# Editing a minibinder against bacterial thiopurine S-methyltransferase

Target, thiopurine S-methyltransferase: MTSNFWEQRYANNNTGWDLNTVSPPLKHYIDTLSNKTLFILIPGCGNAYEAEYLHNQGFENVFIVDLAEHPLLEFSKRVPDFPKSHILHLDFFNLTQKFDLILEQTFFCALHPEQRLHYAHHTSKLLNSNGCLVGLFFNKEFDKTGPPFGGNKKEYKNLFKNLFKIKKLENCYNSIKPRQGSELFFIFEKK

Starting binder, 83 residues: QQRKISYTAIIEAKLKSKDEAESAKELIRLFFKSYAKRTGLYVPFKFKLEGNILYIYVEFRNVTREEVEEFERLLRLYVSFFN

In silico complex, binder last:
Amino acid sequence: MTSNFWEQRYANNNTGWDLNTVSPPLKHYIDTLSNKTLFILIPGCGNAYEAEYLHNQGFENVFIVDLAEHPLLEFSKRVPDFPKSHILHLDFFNLTQKFDLILEQTFFCALHPEQRLHYAHHTSKLLNSNGCLVGLFFNKEFDKTGPPFGGNKKEYKNLFKNLFKIKKLENCYNSIKPRQGSELFFIFEKK
Amino acid sequence: QQRKISYTAIIEAKLKSKDEAESAKELIRLFFKSYAKRTGLYVPFKFKLEGNILYIYVEFRNVTREEVEEFERLLRLYVSFFN
């Protein structure tokens, strides 16, 4: 994955990818969580509205990671009381810390497909026992050469089934309008 | 100045069992398709399954040594995740 995709996305004001708030599917999932001490990672976080939402809901151990510095600096300005040690300017694939939950939105689709199996392995490695990878994948092919890159349910099962129990991988009913009909909501539990 | 060569490599994908072979083939086809789309380097290949080892015969044609080394490094890393 290259940082150029995220930099171009912000520079081009691709509004279909930036909601200026937590996405409804992830908000709905977050609202089901009662344990505020969970260690939660949001990789390729962009503007990190999900991290801001978690922080405001009293989650104490939220971490964001991005290869690009600019969105992390803007996040820190926007959420000045968010712990600076939880803002990680590094390559996701070099991260070694363990988490209970990884929230995925728009990072996986920015990876070249030949990196996807590495992503599956790395997310499993970063999770504690019974930890979960939860988020959104696209269920479509894009007309333009990526990133973003699409996929389908069969491909995702093949990538993750050996490392995760597929607890949920279904059409997302509450996607934002630009993405309606094109997303799968998933819950993968580390085996 | 990059001299071009043609050469066949054999890459081994060790599987957990024979039952994973068709899933592994699908994932490896995606690797080759994605790599070609990203780099413009089309590399023909064939599979041979023997026990739980899926052999990939990679047919480099008119490529630089650097292209071969990078492709092999990435493919070997990719297939290491099957076991």

The site covers two mostly helical stretches of the target, H112 to H121 and the region around N158. Residues numbered above 100 are always the target's, and the rest are the binder's. Nothing here is measured experimentally; structures and binding effects are computational predictions.

On binder helix 1, E26 forms a salt bridge with K154 and a hydrogen bond to N158, while L27 rests against N158 and L159. F31, S34 and R38 gather around target E114, with R38 supplying a salt bridge. From helix 2, Y78, F81 and F82 converge on target L117.

## The two helices across L117 and N158

In the event of L27M/F81Y, predicted affinity for the target decreases. L27 normally meets N158 and L159, and F81 lies across L117, H118 and H121. The mutant cannot be placed reliably, so its contacts are unknown. A more flexible chain at 27 or an added hydroxyl at 81 may disturb the packing. The starting design remains the running best.

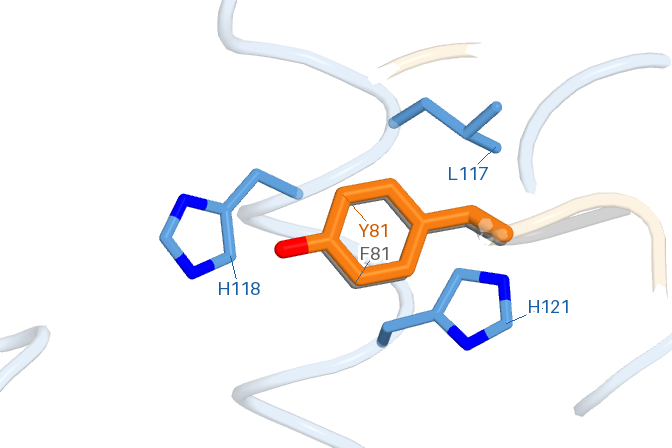
F81Y beside target L117, H118 and H121, with the old side chain gray, the new one orange and target residues blue. In every panel, a dashed line is a polar contact in that particular model; the text counts only contacts that most of the models share.

With E26Q/R38N/F81T, the modelled binder appears to bind less tightly and is set aside. No dependable pose emerges. Neutral amides cannot keep the salt bridges to K154 and E114, and threonine offers L117 much less surface than a ring does. Any of these losses could matter.

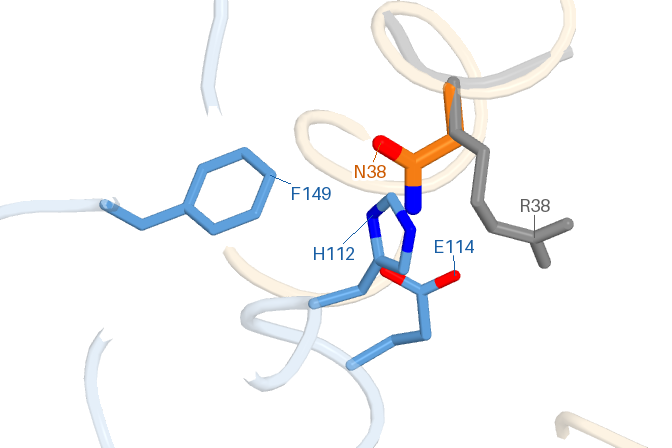
R38N laid onto the earlier design's pose, with target H112, E114 and F149.

Benchmarked against the running best, the E26F/F81W mutant ranks higher for predicted binding. F26 gives up the salt bridge and hydrogen bond to lie against K154, E155 and N158, plausibly using the carbon portions of these polar side chains. W81 keeps L117, H118 and H121 as neighbours, and its backbone gains a hydrogen bond to H121. The credit cannot be divided, and both edits carry forward.

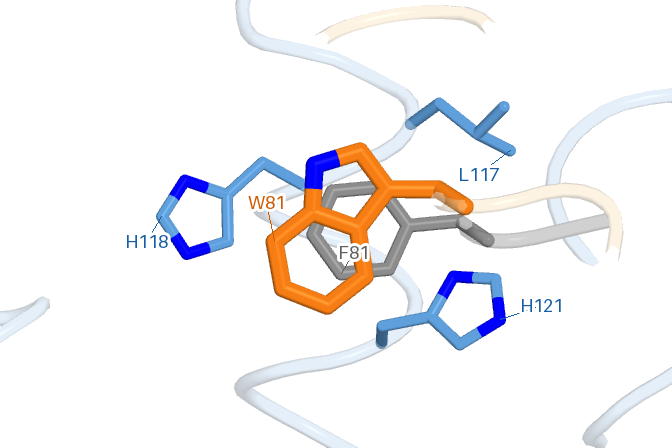
F81W with target L117, H118 and H121.

## Around target P113 and E114

If L27Y/F31L/K37Q is introduced, the computed verdict for binding is severe impairment, and the edits are dropped. The mutant has no trustworthy placement. Tyrosine may crowd the space L27 fills beside N158 and L159, while L31 removes a ring from E114. K37 only grazes E141 and F142, making it a weaker suspect.

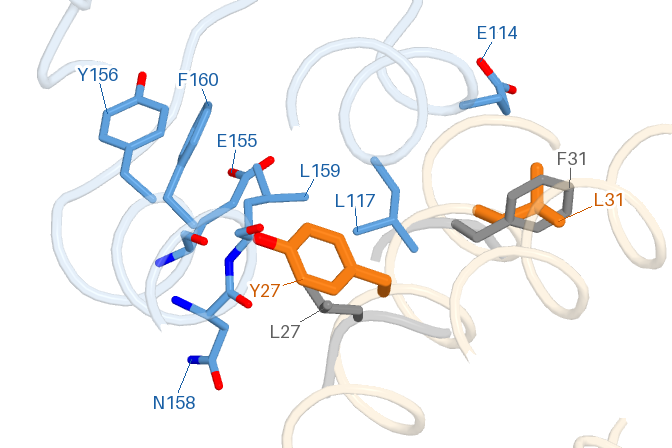
L27Y/F31L overlaid on the earlier pose, with nearby target residues including E114, L117, N158 and L159.

In the event of S6N/T8I/S23N/S34A, affinity is expected to fall, so the running best stands. Strand positions 6 and 8 have no lasting target contact before or after. Where S23 hydrogen-bonds to N158, N23 bonds to that residue's backbone and leans on N158 and K161. A34 touches P113, as serine does. These contacts do not explain the decline.

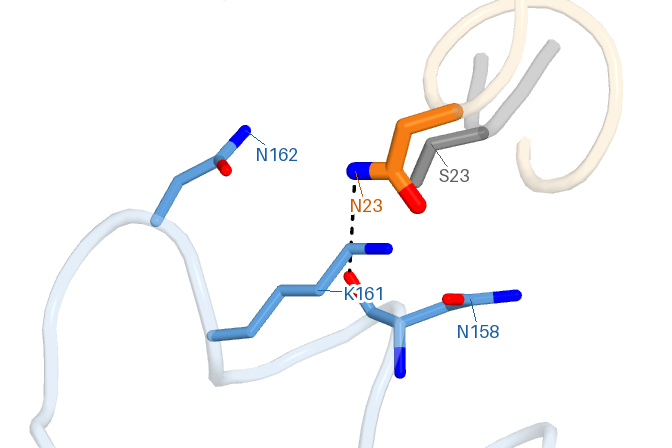
S23N with target N158, K161 and N162.

With K18E/F31Y/L77F, the binder is predicted to hold the target more tightly. Y31 stays against E114 and adds a hydrogen bond, which its hydroxyl makes possible. F77 reaches E114, Q115 and H118, where leucine has no persistent contact, and position 18 remains off the interface. Elsewhere, R38 picks up P113 and F149, L74 meets E114, and S34 leaves P113. Fuller coverage around E114 is a plausible cause, though no edit is isolated. All three join the running best.

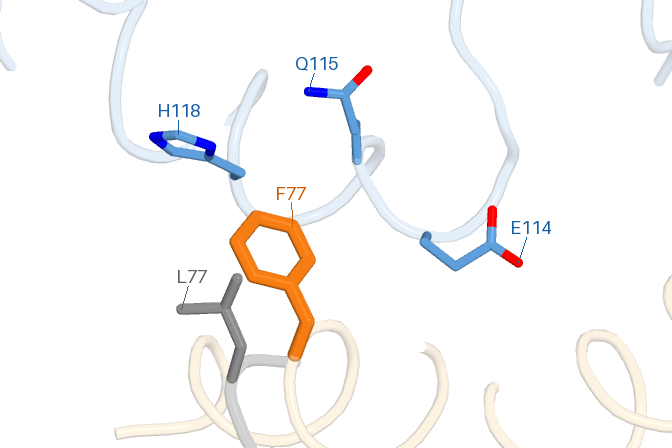
L77F with target E114, Q115 and H118.

## Nonpolar contacts along both helices

Benchmarked against the running best, Q2E/W81L/F82E ranks far lower for computed binding and is discarded. Its bound position is unresolved. Q2 sits in a loop without regular target contact, whereas W81 and F82 both cover L117. Shrinking the first could cost packing, and charging the second would put a carboxylate against a nonpolar side chain.

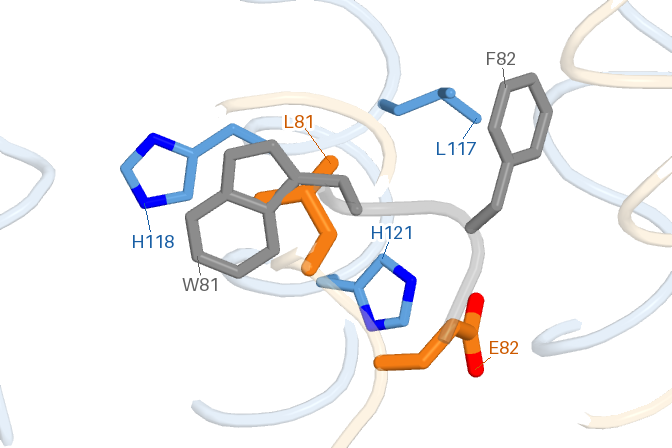
W81L/F82E superimposed on the earlier pose, with target L117, H118 and H121.

If E20Q/F26E/L27S/W81S is introduced, the prediction is a large impairment of binding, and nothing is kept. No reliable complex is found. The edits remove nonpolar bulk from F26 beside K154 and N158, from L27 beside L159, and from W81 beside L117, probably stripping much of the packing. The hydrogen bond from E20 to N162 may also suffer.

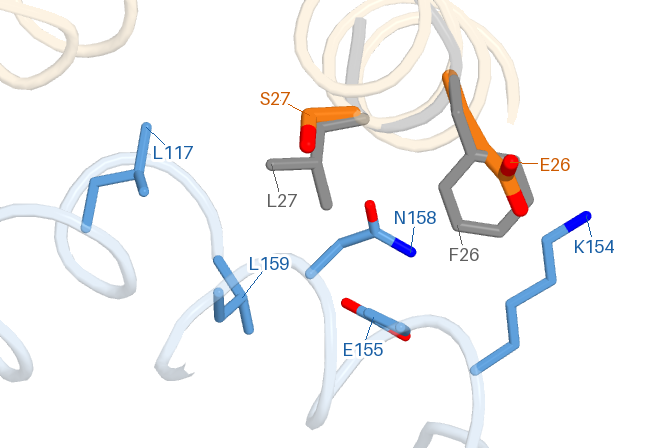
F26E/L27S laid onto the earlier pose, with target L117, K154, E155, N158 and L159.

In the event of E20M/F26L/Y31R/F82Y, predicted affinity drops steeply, leaving the running best unchanged. Methionine cannot reproduce the E20 hydrogen bond to N162, L26 offers less surface to K154 and N158, and Y82 brings a hydroxyl toward L117. Arginine looks like a natural replacement for Y31 opposite acidic E114, but without a credible pose there is no evidence that they pair.

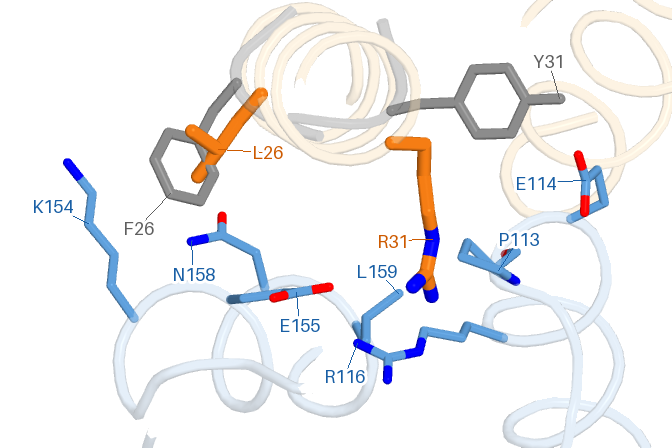
Y31R/F26L overlaid on the earlier pose, with target residues including E114, R116, K154 and N158.

With F26D/L27G/I28V/L74Q, the modelled binder appears to bind much less tightly and is dropped. Its placement is uncertain. The F26 and L27 packing around N158 has no obvious substitute, and glycine may also loosen helix 1. Q74 makes a contact with E114 more polar, while I28 has no regular target partner to lose.

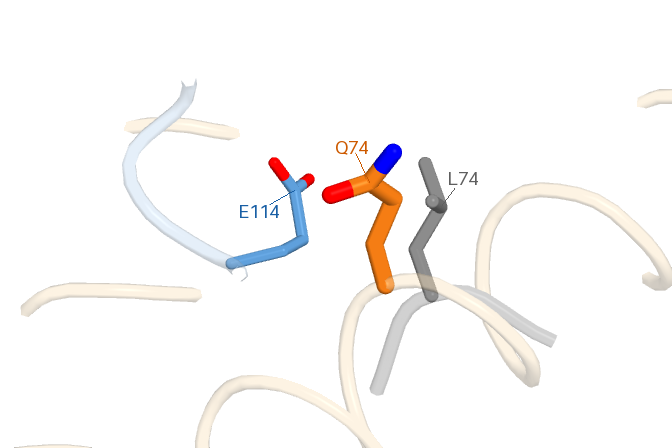
L74Q superimposed on the earlier pose, with target E114.

Benchmarked against the running best, Q2E/S23N/S34A/W81L ranks higher for predicted binding, and all four edits carry forward. L81 retains the packing on L117, H118 and H121 and the backbone hydrogen bond to H121, so these contacts do not need a ring. N23 rests on N158 and bonds to its backbone. A34 sits against P113 and E114, where serine merely brushes P113. E2 stays clear of the target. R38 shifts its packing from P113 and F149 to H112 and E114, and K37 loses a hydrogen bond to the F142 backbone.

Each of these edits has already appeared in a losing mutant. That casts suspicion on their former companions, S6N/T8I and F82E, although the backgrounds differ.

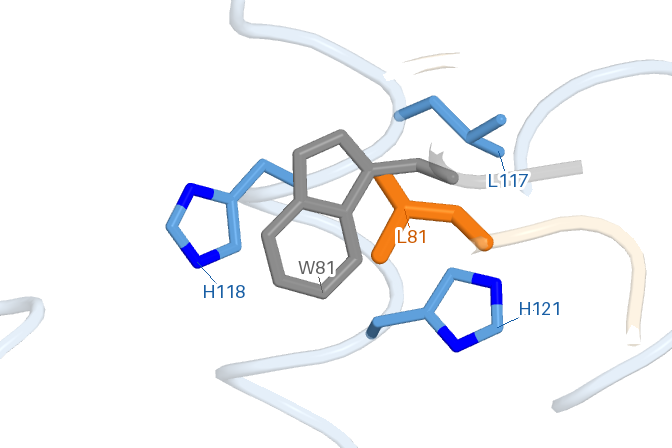
W81L with target L117, H118 and H121.

If E20N/L27A/F77L/L81V is introduced, the computed verdict is heavily impaired binding, and the edits are rejected. No convincing pose results. Every edit trims a contacting side chain: E20 at N162, L27 at N158 and L159, F77 at H118, and L81 across L117, H118 and H121. The replacements may simply fall short of their partners.

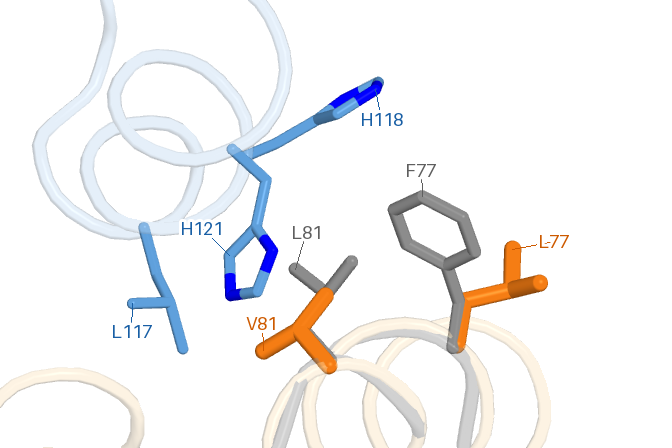
L81V/F77L laid onto the earlier pose, with target L117, H118 and H121.

## Behind the interface and beside L117

In the event of A24F/Y57R, affinity is predicted to decrease, and neither edit is retained. Position 24 on helix 1 and position 57 on strand 3 lack stable target contacts in either form. Their effect seems indirect, perhaps through the binder's own packing. Y31 gains P113, R116 and a hydrogen bond to E155, but E20 loses its bond to N162, R38 its packing on E114, and L81 its contact with H118.

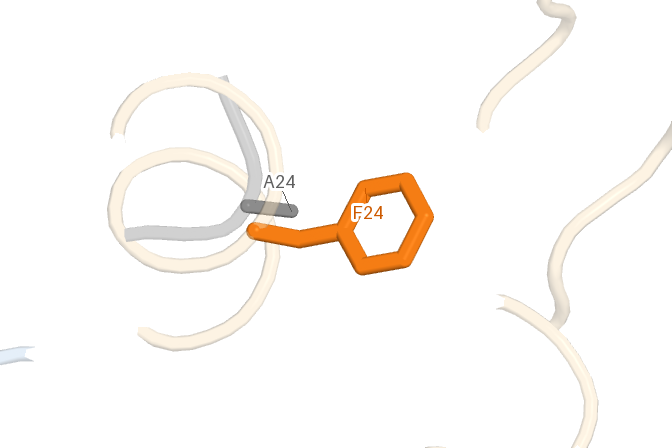
A24F on the binder, with no target residue near enough to draw.

With A34L/F82M, the binder is expected to bind less tightly, so the running best holds. L34 keeps P113 and trades E114 for R116 and F149, while M82 still touches L117. L30 gains L159, and K33 forms salt bridges with E141 and E155. These additions do not account for the loss. Leucine may nudge helix 1 out of position, or methionine may cover L117 less well than a ring.

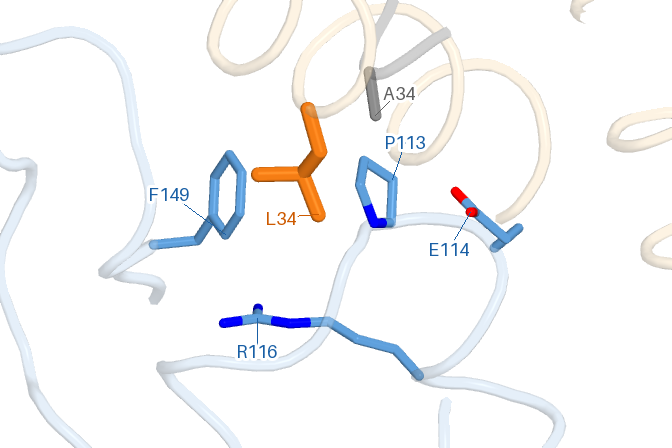
A34L with target P113, E114, R116 and F149.

Benchmarked against the running best, I28V/V68I/F82E ranks far lower for predicted binding and is set aside. It cannot be positioned with confidence. Of the original residues, only F82 consistently touches the target, at L117. This second large loss involving F82E suggests that a negative charge suits the spot poorly, though the other edits could affect the fold.

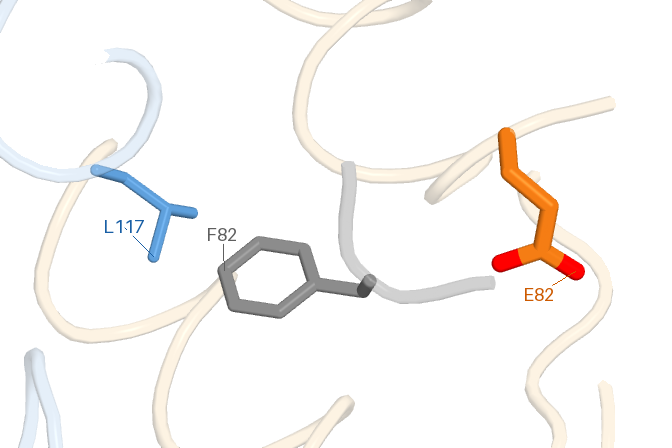
F82E overlaid on the earlier pose, with target L117.

If E20D/F26Q/L81I is introduced, modelled binding is greatly impaired, and the running best is unchanged. The new contacts cannot be established. Aspartate shortens the reach toward N162, and glutamine removes the ring from K154, E155 and N158. Isoleucine matches leucine in size but branches nearer the backbone, which may fit helix 2 or the L117 patch less well.

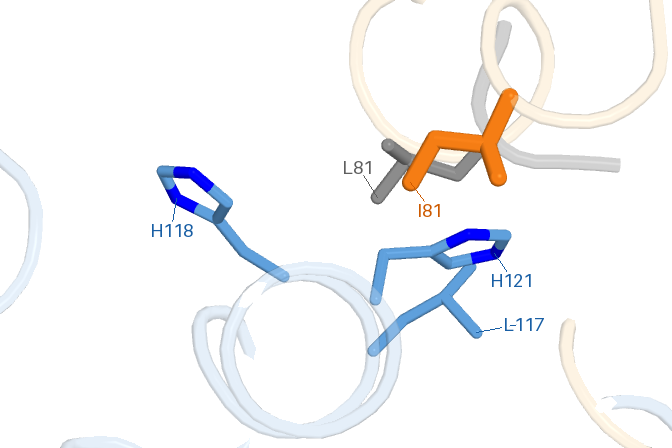
L81I superimposed on the earlier pose, with target L117, H118 and H121.

## Helix 1 opposite E114 and E155

In the event of Y31H/R38K, computed affinity falls sharply, and both edits are dropped. No well-defined complex is predicted. In the running best, Y31 lies against E114, and R38 touches H112 and forms a salt bridge with E114. Lysine keeps the charge but lacks arginine's flat, hydrogen-bonding end, and histidine is a smaller ring than tyrosine. Keeping a charge and a ring is apparently not enough.

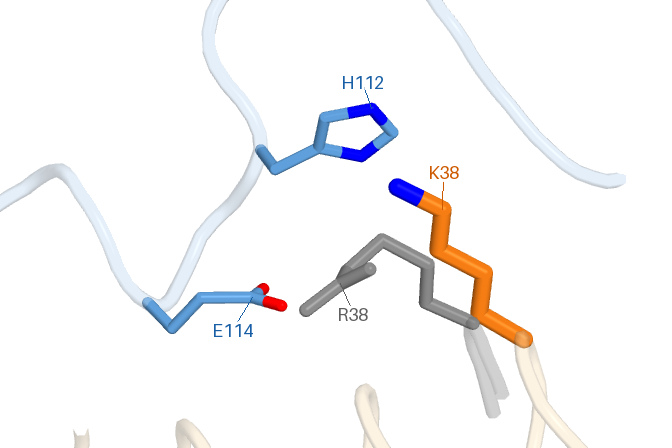
R38K laid onto the earlier pose, with target H112 and E114.

With L27M/L30M/R38E, the binder is predicted to bind far less tightly, and the mutant is discarded. Its pose is again uncertain. E38 replaces the salt-bridge partner of E114 with a like charge, making repulsion a likely contributor. The methionines may also unsettle the packing of position 27 on N158 and L159 and of position 30 on E155.

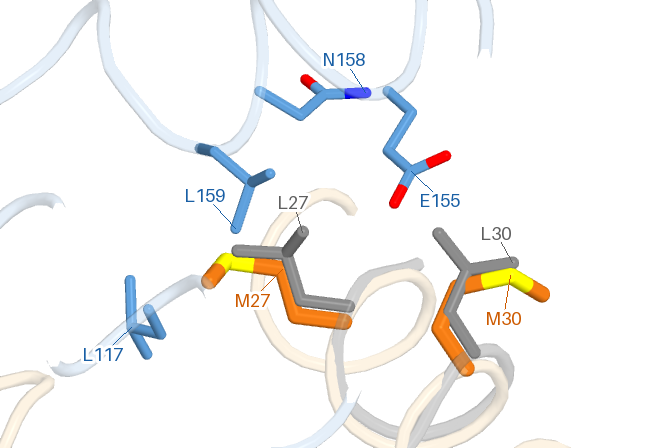
L27M/L30M overlaid on the earlier pose, with target L117, E155, N158 and L159.

## The whole interface

The overall best design carries Q2E/K18E/S23N/E26F/F31Y/S34A/L77F/F81L relative to the start. It ranks far above the starting design for predicted binding, and its interface is modelled with confidence.

Final binder: QERKISYTAIIEAKLKSEDEAENAKFLIRLYFKAYAKRTGLYVPFKFKLEGNILYIYVEFRNVTREEVEEFERLLRFYVSLFN

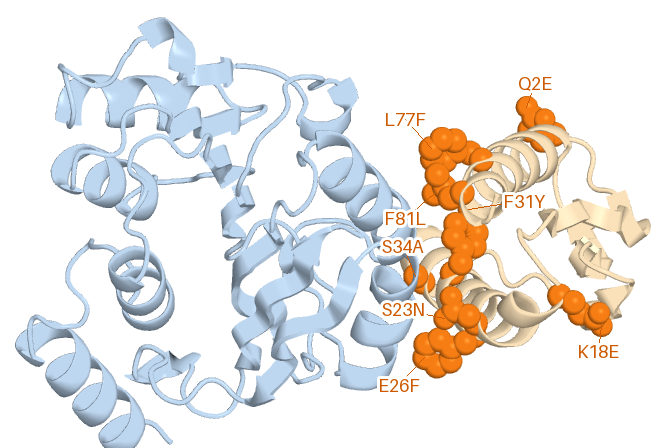
The final complex, with the target pale blue, the binder pale orange and side chains that differ from the start as orange spheres.

The predictions favor two helices that cover target L117 and L159 with nonpolar side chains, flanked by polar contacts. Every mutant combines edits, so preferences at single positions remain inferences.

On helix 1, they favor an aromatic F26 across K154, E155 and N158, with L27 against N158 and L159 and L30 against E155. E20 and N23 provide hydrogen bonds to N162 and the N158 backbone. Around E114, the preferred set is an aromatic Y31, a small A34 and the salt-bridging R38. On helix 2, they favor rings at F77 for H118 and at Y78 and F82 for L117. Position 81 spans L117, H118 and H121 as leucine, tryptophan or phenylalanine, with leucine in the best design.

The same predictions argue against replacing L27 or R38, changing E20, putting an acid at 82, or using small or beta-branched residues at 81. Conservative swaps and edits away from the interface also deserve caution, since mutants made only of either kind lose predicted binding.